Substitutions in a minibinder against RimM

The site on ribosome maturation factor RimM from Buchnera aphidicola subsp. Acyrthosiphon pisum posed a mixed chemical problem. Its strands and loops set hydrophobic side chains among acidic and basic ones, so a binder had to cover greasy surface without stranding charges away from water.

Target sequence: MINISINKPIQPLLIGKVGKSYGILGWINIFSFTEEQEKIFNYLPWFFFKEKNWTRIQIKNWKKYKNNFIVHIKDISDRSVVSQFTNADIIISKHTLPALKKNDYYWNDIINYKVFNIDQHYLGTVINLIRTRNNDILIVKNKLKIHQKNILIPFIDNKIIKNVNTDKKFILVQWD

Starting binder, 63 residues: MRRFREYFRPFSLEEIIRLLPDHFGPEGLKEVKKLYKKYKNNDIPFDEAADRLVDIALKAKKQ

This is the structural model for those sequences.
């Protein structure tokens, strides 16, 4: 049997994680990273990524189970086969994401943006974002100043965030 | 109002701690350790623990 080459995602985006098998008939737990957890099933196709291997996934069925989901993958009905995917990343291609309203951003898009204070002082690059109850918080690291602690900048339009330039990939802030 | 759609949200609590400032001061460190124990004991859910961690970090202005 010739091994079938699997498609790889274009601009991969992590949207979830594969857990342990559920039962003996090929169901497997998955954990959604999407804000509305069930929306993970709206972004297709999924790819599983584990140990440098990509597997394109076709979902046969899914059910809500406790605080997460169980999924049955098409043509896989054996626990020992599906257990290979435990701890795999669930990934999609970026272009499957819907268009956003003006001035909305995908979290993934602003990673590595440069951050400048309004006096043009360079603060670092965005390395991550943490969502709190009231605000999203940018995590900014100046890689040129390895002893400097990360900077937390609340993403508050107008008061703190003065400009987000998606073309030149920078954020202008007023932050002390 | 929130501007980010979140598709890579779930950090482990350990990952969030690594992203926050490296030093919380003695008082902040006590609160982080206490909070982590509650989370590992399943006394609070992940989302609540993450909220509290960020609050500790934001309050730590003089460390």
């Amino acid at each position: 049997m010739i091994n079938i080459s699997i498609n790889k995602p274009i601009q991969p985006l992590l949207i979830g994680k594969v857990g342990k098998s559920y039962g003996i008939l090929g169901w497997i737990n998955i954990f959604s990273f999407t804000e509305e957890q069930e929306k993970i099933f709206n972004y297709l196709p999924w790819f599983f990524f584990k140990e440098k291997n990509w597997t394109r996934i076709q979902i046969k069925n899914w059910k809500k189970y406790k605080n997460n989901f169980i999924v049955h993958i098409k043509d896989i009905s054996d626990r020992s086969v599906v257990s290979q995917f435990t701890n795999a990343d669930i990934i999609i291609s970026k272009h499957t994401l819907p268009a956003l309203k003006k001035n909305d951003y995908y979290w993934n898009d602003i990673i590595n943006y440069k951050v400048f204070n309004i006096d043009q002082h360079y603060l670092g690059t965005v390395i991550n974002l943490i969502r709190t109850r009231n605000n999203d918080i940018l995590i900014v690291k100046n890689k040129l100043k390895i002893h400097q602690k990360n900077i937390l900048i609340p993403f508050i339009d107008n008061k703190i965030i003065k400009n987000v330039n998606t073309d030149k990939k920078f954020i202008l802030v007023q932050w002390d | 109002m929130r501007r980010f759609r979140e598709y890579f949200r779930p950090f482990s609590l350990e990952e969030i701690i690594r992203l926050l400032p490296d030093h919380f001061g003695p008082e902040g460190l006590k609160e982080v350790k206490k909070l982590y124990k509650k989370y590992k004991n399943n006394d609070i859910p992940f989302d609540e623990a993450a909220d509290r961690l960020v609050d500790i970090a934001l309050k730590a202005k003089k460390q």

Every structure and outcome here came from computation, not from an assay. Each trial was made on the parent, the best design up to that point, and compared with it. Substituted positions always belong to the binder, and the residues they touch belong to the target.

Trial 1 was p.Arg2Thr + p.Arg3Thr. Loop residue Arg2 had a salt bridge to target Asp136, and Arg3, in the binder's strand, bridged to Asp104 and Asp157 while pairing backbones with Tyr105. The substitutions weakened predicted affinity, and the parent stayed. The variant could not be placed reliably on the target. Losing positive charge beside these aspartates was a plausible cause.

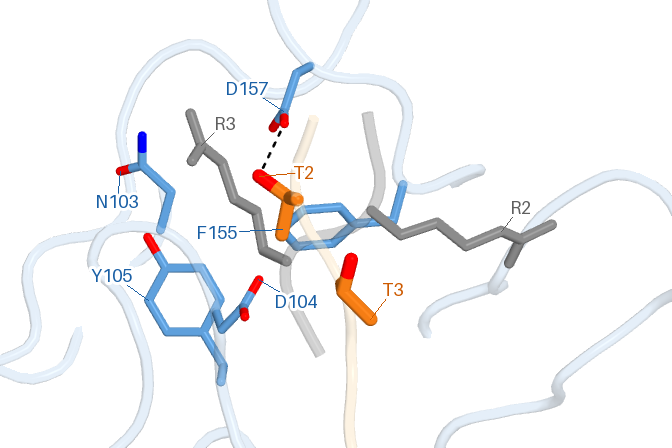
Close-up of p.Arg2Thr + p.Arg3Thr with the old binder laid onto the new pose, showing old side chains in gray, new ones in orange and target residues, including Asp104, Tyr105 and Asp157, in blue. These views use one predicted model apiece and draw its polar contacts as dashes; the text counts only contacts that most of the models share.

Trial 2 was p.Tyr7Pro + p.Phe8Gln, in the loop after the strand, where both rings only grazed the target around Phe33. Modelling suggested slightly better binding, and the variant became the parent. Pro7 lay against Leu13, Leu14, Ile15 and Phe33, and Gln8 against Trp107. The smaller residues, with proline's rigidity, may have helped the loop settle onto this hydrophobic patch.

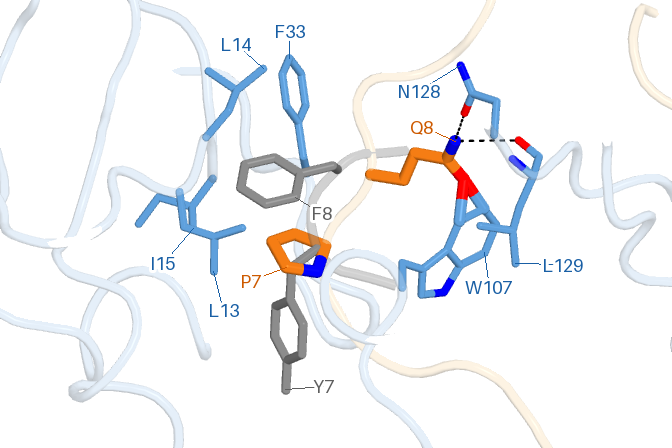
p.Tyr7Pro + p.Phe8Gln with target Leu13, Leu14, Ile15, Phe33 and Trp107.

Trial 3 was p.Arg3Asn + p.Leu58Trp. In this parent Arg3 only paired backbones with target Tyr105, and Leu58 in helix 3 touched Leu152. Predicted binding was preserved, and the parent stayed. Asn3 kept the pairing, which needs no particular side chain. Trp58 reached further, to Ile137, Pro154 and Trp175, but binder Pro7 and Gln8 lost contacts, perhaps offsetting this.

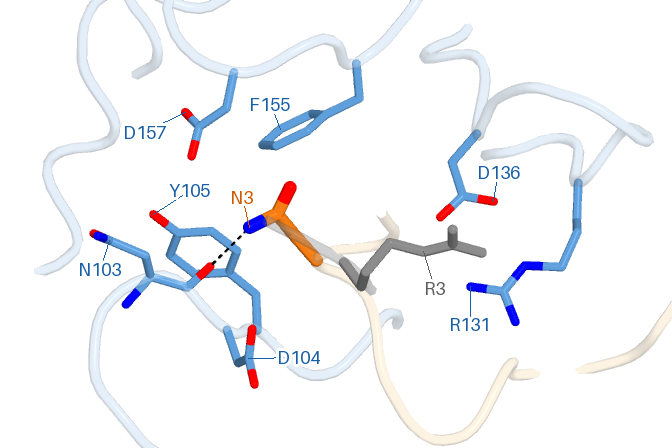
p.Arg3Asn with target Asn103, Tyr105 and Phe155.

Trial 4 was p.Asp22Glu + p.Ala50Arg. Asp22 in helix 1 rested on target Lys149, and Ala50 in helix 3 hardly reached Thr132. Introducing the pair gave an improvement in predicted binding, and both were carried forward. Glu22 only brushed Lys149, whereas Arg50 lay along Ile130, Arg131 and Thr132 and hydrogen-bonded to the Arg131 backbone. Arginine's reach was an attractive explanation, though neither substitution was tested alone.

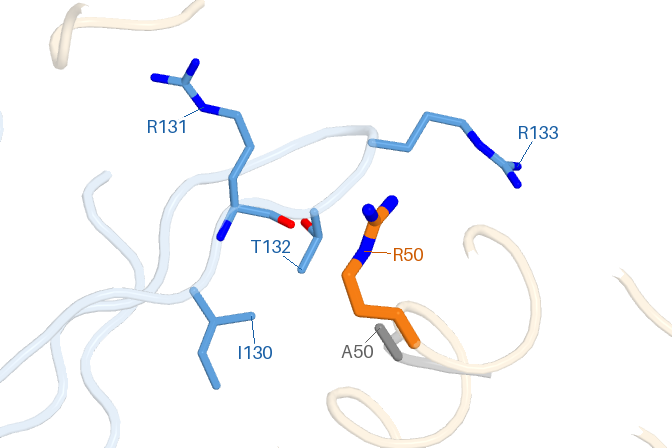
p.Ala50Arg with target Ile130, Arg131, Thr132 and Arg133.

Trial 5 was p.Phe4Leu + p.Arg5Lys, both in the strand. Phe4 sat in a largely hydrophobic pocket including target Tyr105, Trp107, Ile110, Leu138 and Phe155. Arg5 bridged to Glu35, lay on Leu100 and Tyr106, and paired backbones with Tyr105 and Trp107. The variant was expected to bind about as tightly as the parent and was not kept. Leu4 gave up Trp107 and Leu138, and Lys5 lost the bridge. Both retained their backbone bonds and much of their packing, which probably sufficed.

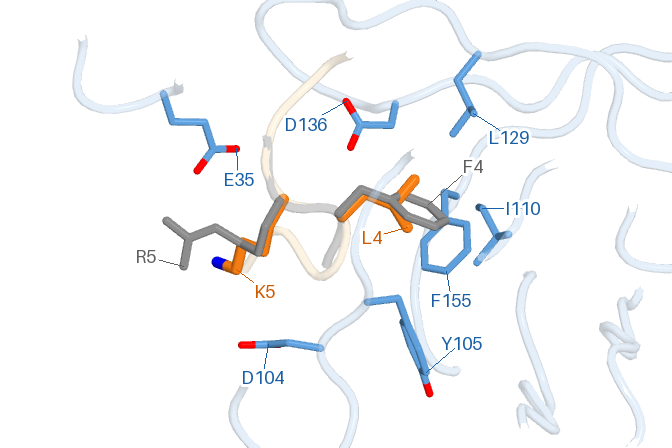
p.Phe4Leu + p.Arg5Lys with target Glu35, Tyr105, Ile110 and Phe155.

Trial 6 was p.Gln8Leu + p.Ile16Val. Gln8 touched target Trp107 and hydrogen-bonded to the Leu129 backbone, and Ile16 in helix 1 touched Ile130. The pair left predicted affinity about as it was, and the parent stayed. Leu8 instead paired backbones with Phe33 and met Glu35, while the shorter Val16 nearly lost Ile130. The new loop contacts may have balanced the losses.

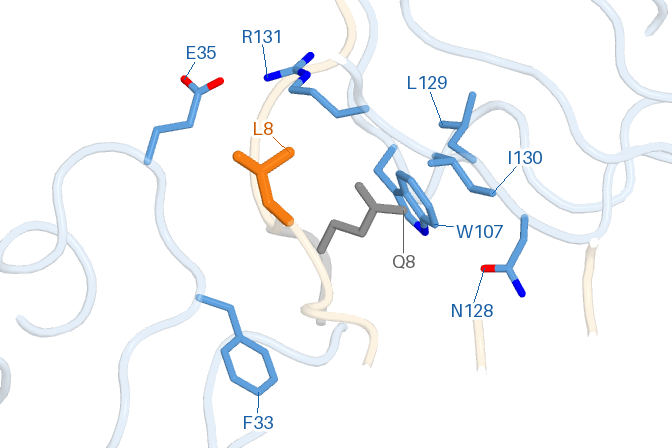
p.Gln8Leu with target Phe33, Glu35, Trp107 and Leu129.

Trial 7 was p.Arg5Lys + p.Leu19Glu. Arg5 bridged to target Glu35, and Leu19 in helix 1 leaned on Asn128, its backbone bonded to Asn150. Modelling suggested poorer binding, and the pair was dropped. Lys5 kept the strand pairing without the bridge. Glu19 kept only its backbone bond, and binder Ile16 and Pro21 lost packing. As Lys5 had been tolerated in trial 5, suspicion fell on placing a carboxylate in the hydrophobic face of helix 1.

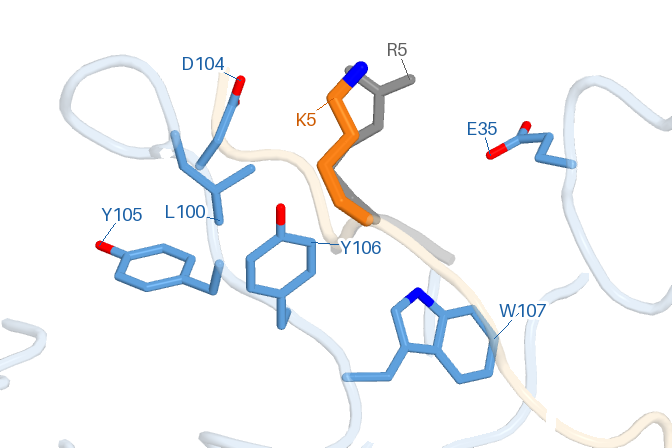
p.Arg5Lys with target Glu35, Leu100, Asp104 and Tyr106.

Trial 8 was p.Arg5Asn + p.Leu58Ile. Arg5 had its strand pairing and its bridge to target Glu35, and Leu58 lay on Leu152 and Pro154. Computed binding was essentially preserved, and the parent stayed. Asn5 kept the pairing and still touched Leu100 and Tyr106, while Ile58 met Leu152 and Trp175. The backbone at position 5 seemed to matter more than its charge.

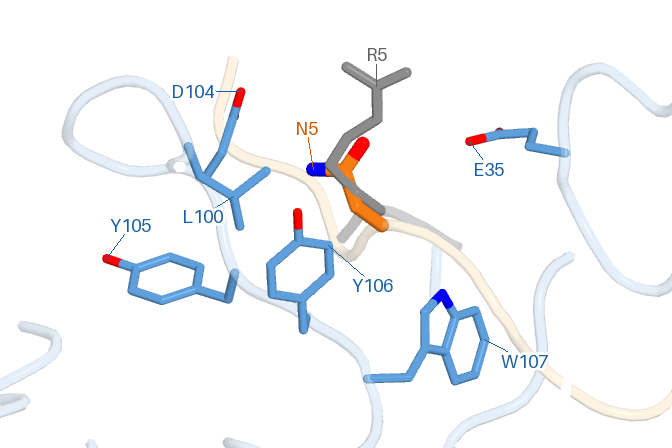
p.Arg5Asn with target Leu100, Tyr105, Tyr106 and Trp107.

Trial 9 was p.Glu6Gln + p.Glu48Lys. Loop residue Glu6 touched target Thr34 and the like-charged Glu35, and Glu48 in helix 3 grazed Arg133. Introducing them gave no real shift in predicted binding, and neither was kept. Gln6 held a hydrogen bond to the Glu35 backbone without the repulsion, and Lys48 made no lasting contact. Binder Asp51 lost its bridge to Arg133, possibly cancelling any benefit.

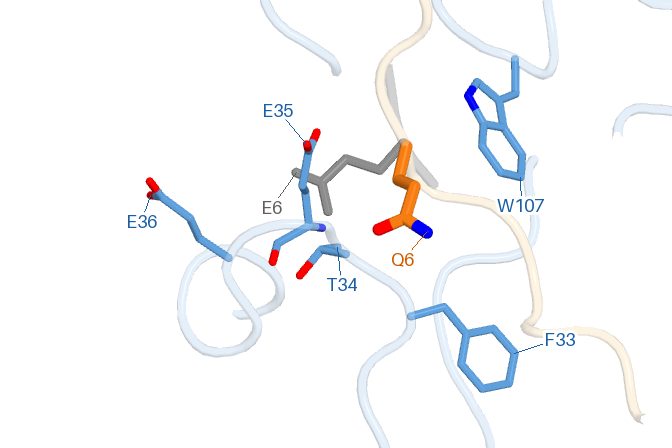
p.Glu6Gln with target Thr34, Glu35 and Glu36.

Trial 10 was p.Met1Ser + p.Gln8Ser. The terminal Met1 scarcely met target Asp157, while Gln8 engaged Trp107 and the Leu129 backbone. The variant was expected to bind more weakly than the parent and was dropped. Ser1 found no stable partner, Ser8 only skimmed the surface, and binder Pro7 lost Leu13 and Ile15. Serine at position 8 may have been too short to seat the loop.

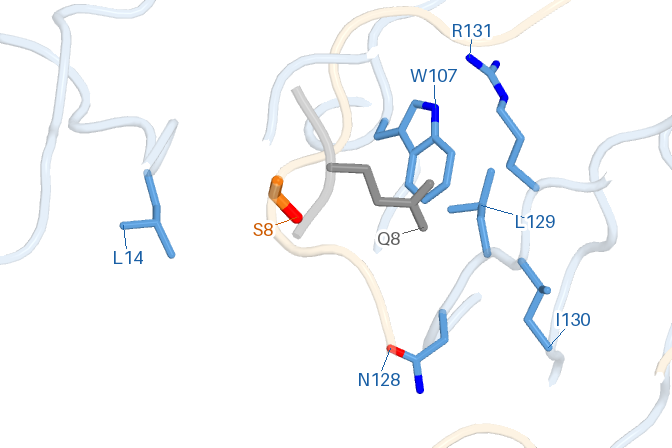
p.Gln8Ser with target Leu14, Trp107 and Leu129.

Trial 11 was p.Arg5Tyr + p.Gln8Phe, replacing the arginine that bridged to target Glu35 and the glutamine that engaged Trp107 and Leu129. The pair weakened predicted affinity, and the parent stayed. Tyr5 kept the strand pairing without the bridge, and Phe8 touched only Arg131. Losing that bridge had been tolerated before, so a poor fit of one or both rings seemed the likelier cause.

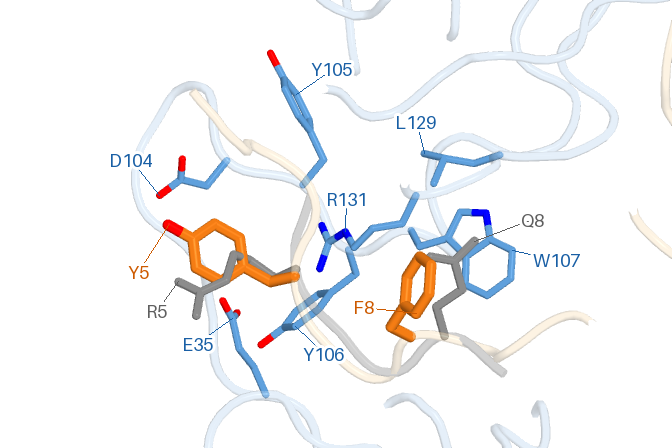
p.Arg5Tyr + p.Gln8Phe with target Glu35, Tyr106, Trp107 and Arg131.

Trial 12 was p.Arg2Glu + p.Arg9Tyr. Arg2 lay against the like-charged target Arg131 and bonded to the backbones of Thr132 and Arg133, and loop residue Arg9 touched Leu14 and Phe33. Modelling pointed to poorer binding, and the pair was dropped. Glu2 gained a bridge to Arg131 but lost those bonds and came near Glu35, while Tyr9 met Leu14 and Trp107. Among such mixed charges, reversing one may simply have exchanged one repulsion for another.

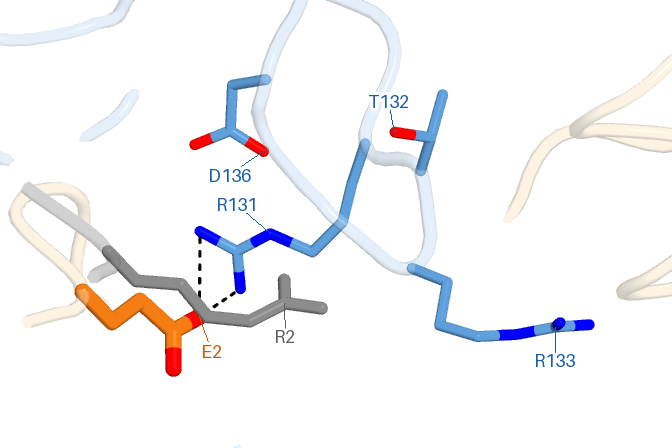
p.Arg2Glu with target Arg131, Thr132, Arg133 and Asp136.

Trial 13 was p.Phe4Leu + p.Lys61Gln. Phe4 occupied the pocket around target Ile110 and Phe155, and Lys61 in helix 3 rested on Trp175. Predicted binding was improved, and the variant became the parent. Leu4 kept Ile110, Asp136 and Phe155, and Gln61 touched Leu152 and hydrogen-bonded to its backbone. Binder Leu19 also gained contact with Ile139. Leu4 had brought no gain alongside Lys5, so the new amide bond may have contributed, but its effect was not isolated.

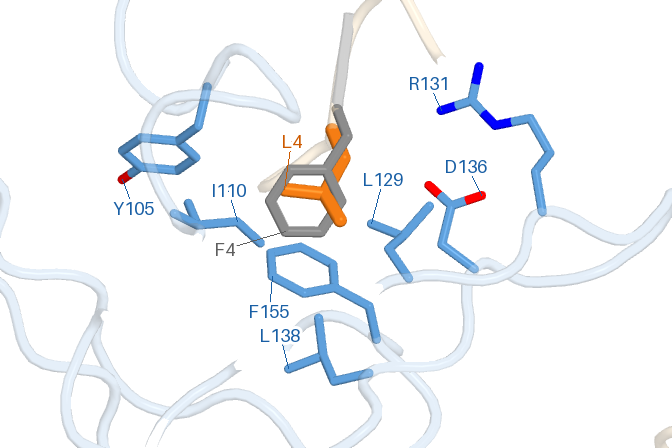
p.Phe4Leu with target Ile110, Asp136, Leu138 and Phe155.

Trial 14 was p.Pro10Asp + p.His23Phe. Loop residue Pro10 lay on target Phe33, and His23 in helix 1 touched Asn150 and Leu152, bonding to the Asn150 backbone. Introducing both produced no clear shift in computed binding, and the parent stayed. Asp10 almost lost Phe33, and Phe23 gave up the hydrogen bond but added Ile151. The extra packing perhaps made up the difference.

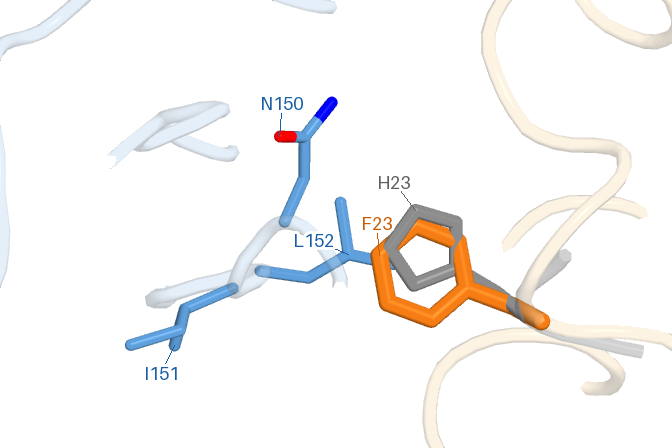
p.His23Phe with target Asn150, Ile151 and Leu152.

Trial 15 was p.Glu6Asn + p.Leu19Glu. Glu6 now bridged to target Arg131 besides touching Thr34 and Glu35, and Leu19 lay on Ile139. The variant was expected to bind more weakly than the parent and was dropped. Asn6 bonded to Glu35 through its backbone but lost the bridge, and Glu19 traded Ile139 for a hydrogen bond to Asn128. Either loss could have mattered, though the result echoed the earlier one with Glu19.

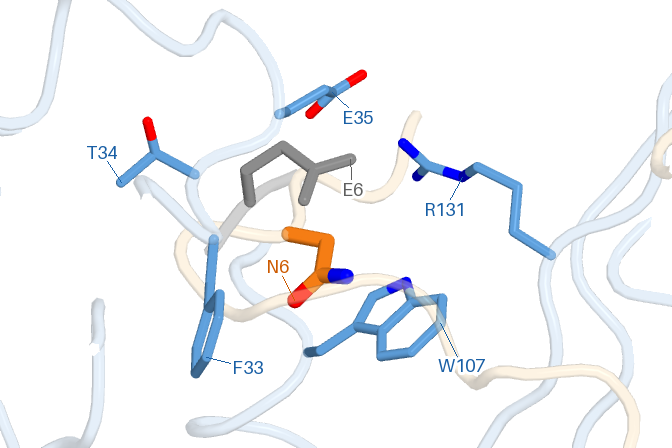
p.Glu6Asn with target Thr34, Glu35, Trp107 and Arg131.

The best design was that of trial 13, carrying p.Phe4Leu + p.Tyr7Pro + p.Phe8Gln + p.Asp22Glu + p.Ala50Arg + p.Lys61Gln. It was predicted to bind far better than the start, with moderate confidence in the modelled interface.

Final sequence: MRRLREPQRPFSLEEIIRLLPEHFGPEGLKEVKKLYKKYKNNDIPFDEARDRLVDIALKAQKQ

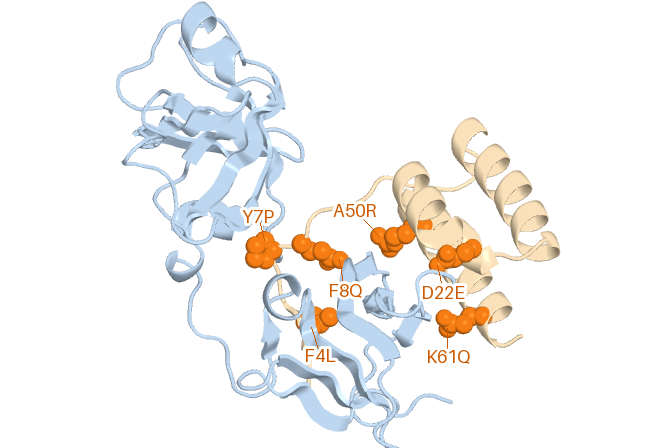
The whole final complex, with the target in pale blue, the binder in pale orange and side chains that differ from the start as orange spheres.

The predictions favored a binder whose strand, positions 3 to 5, paired with the target backbone at Tyr105 and Trp107, with leucine or phenylalanine at position 4 facing Ile110 and Phe155. Arginine at position 2 ended up bridged to target Asp157. In the following loop they favored proline at 7 against Leu13 and Ile15, together with glutamine at 8, where leucine was also tolerated. Hydrophobic side chains at binder positions 16, 19, 20, 54 and 58 covered target Ile130, Ile137, Ile139 and Leu152, flanked by long hydrogen-bond donors at 50 and 61 that reached the target backbone.

They argued against replacing both Arg2 and Arg3 with threonine, against glutamate at 2 or 19, and against serine or phenylalanine at 8. Larger aromatic side chains at 23 or 58 brought no predicted gain. Because every substitution was tested with a partner, these preferences for single positions remained inferences.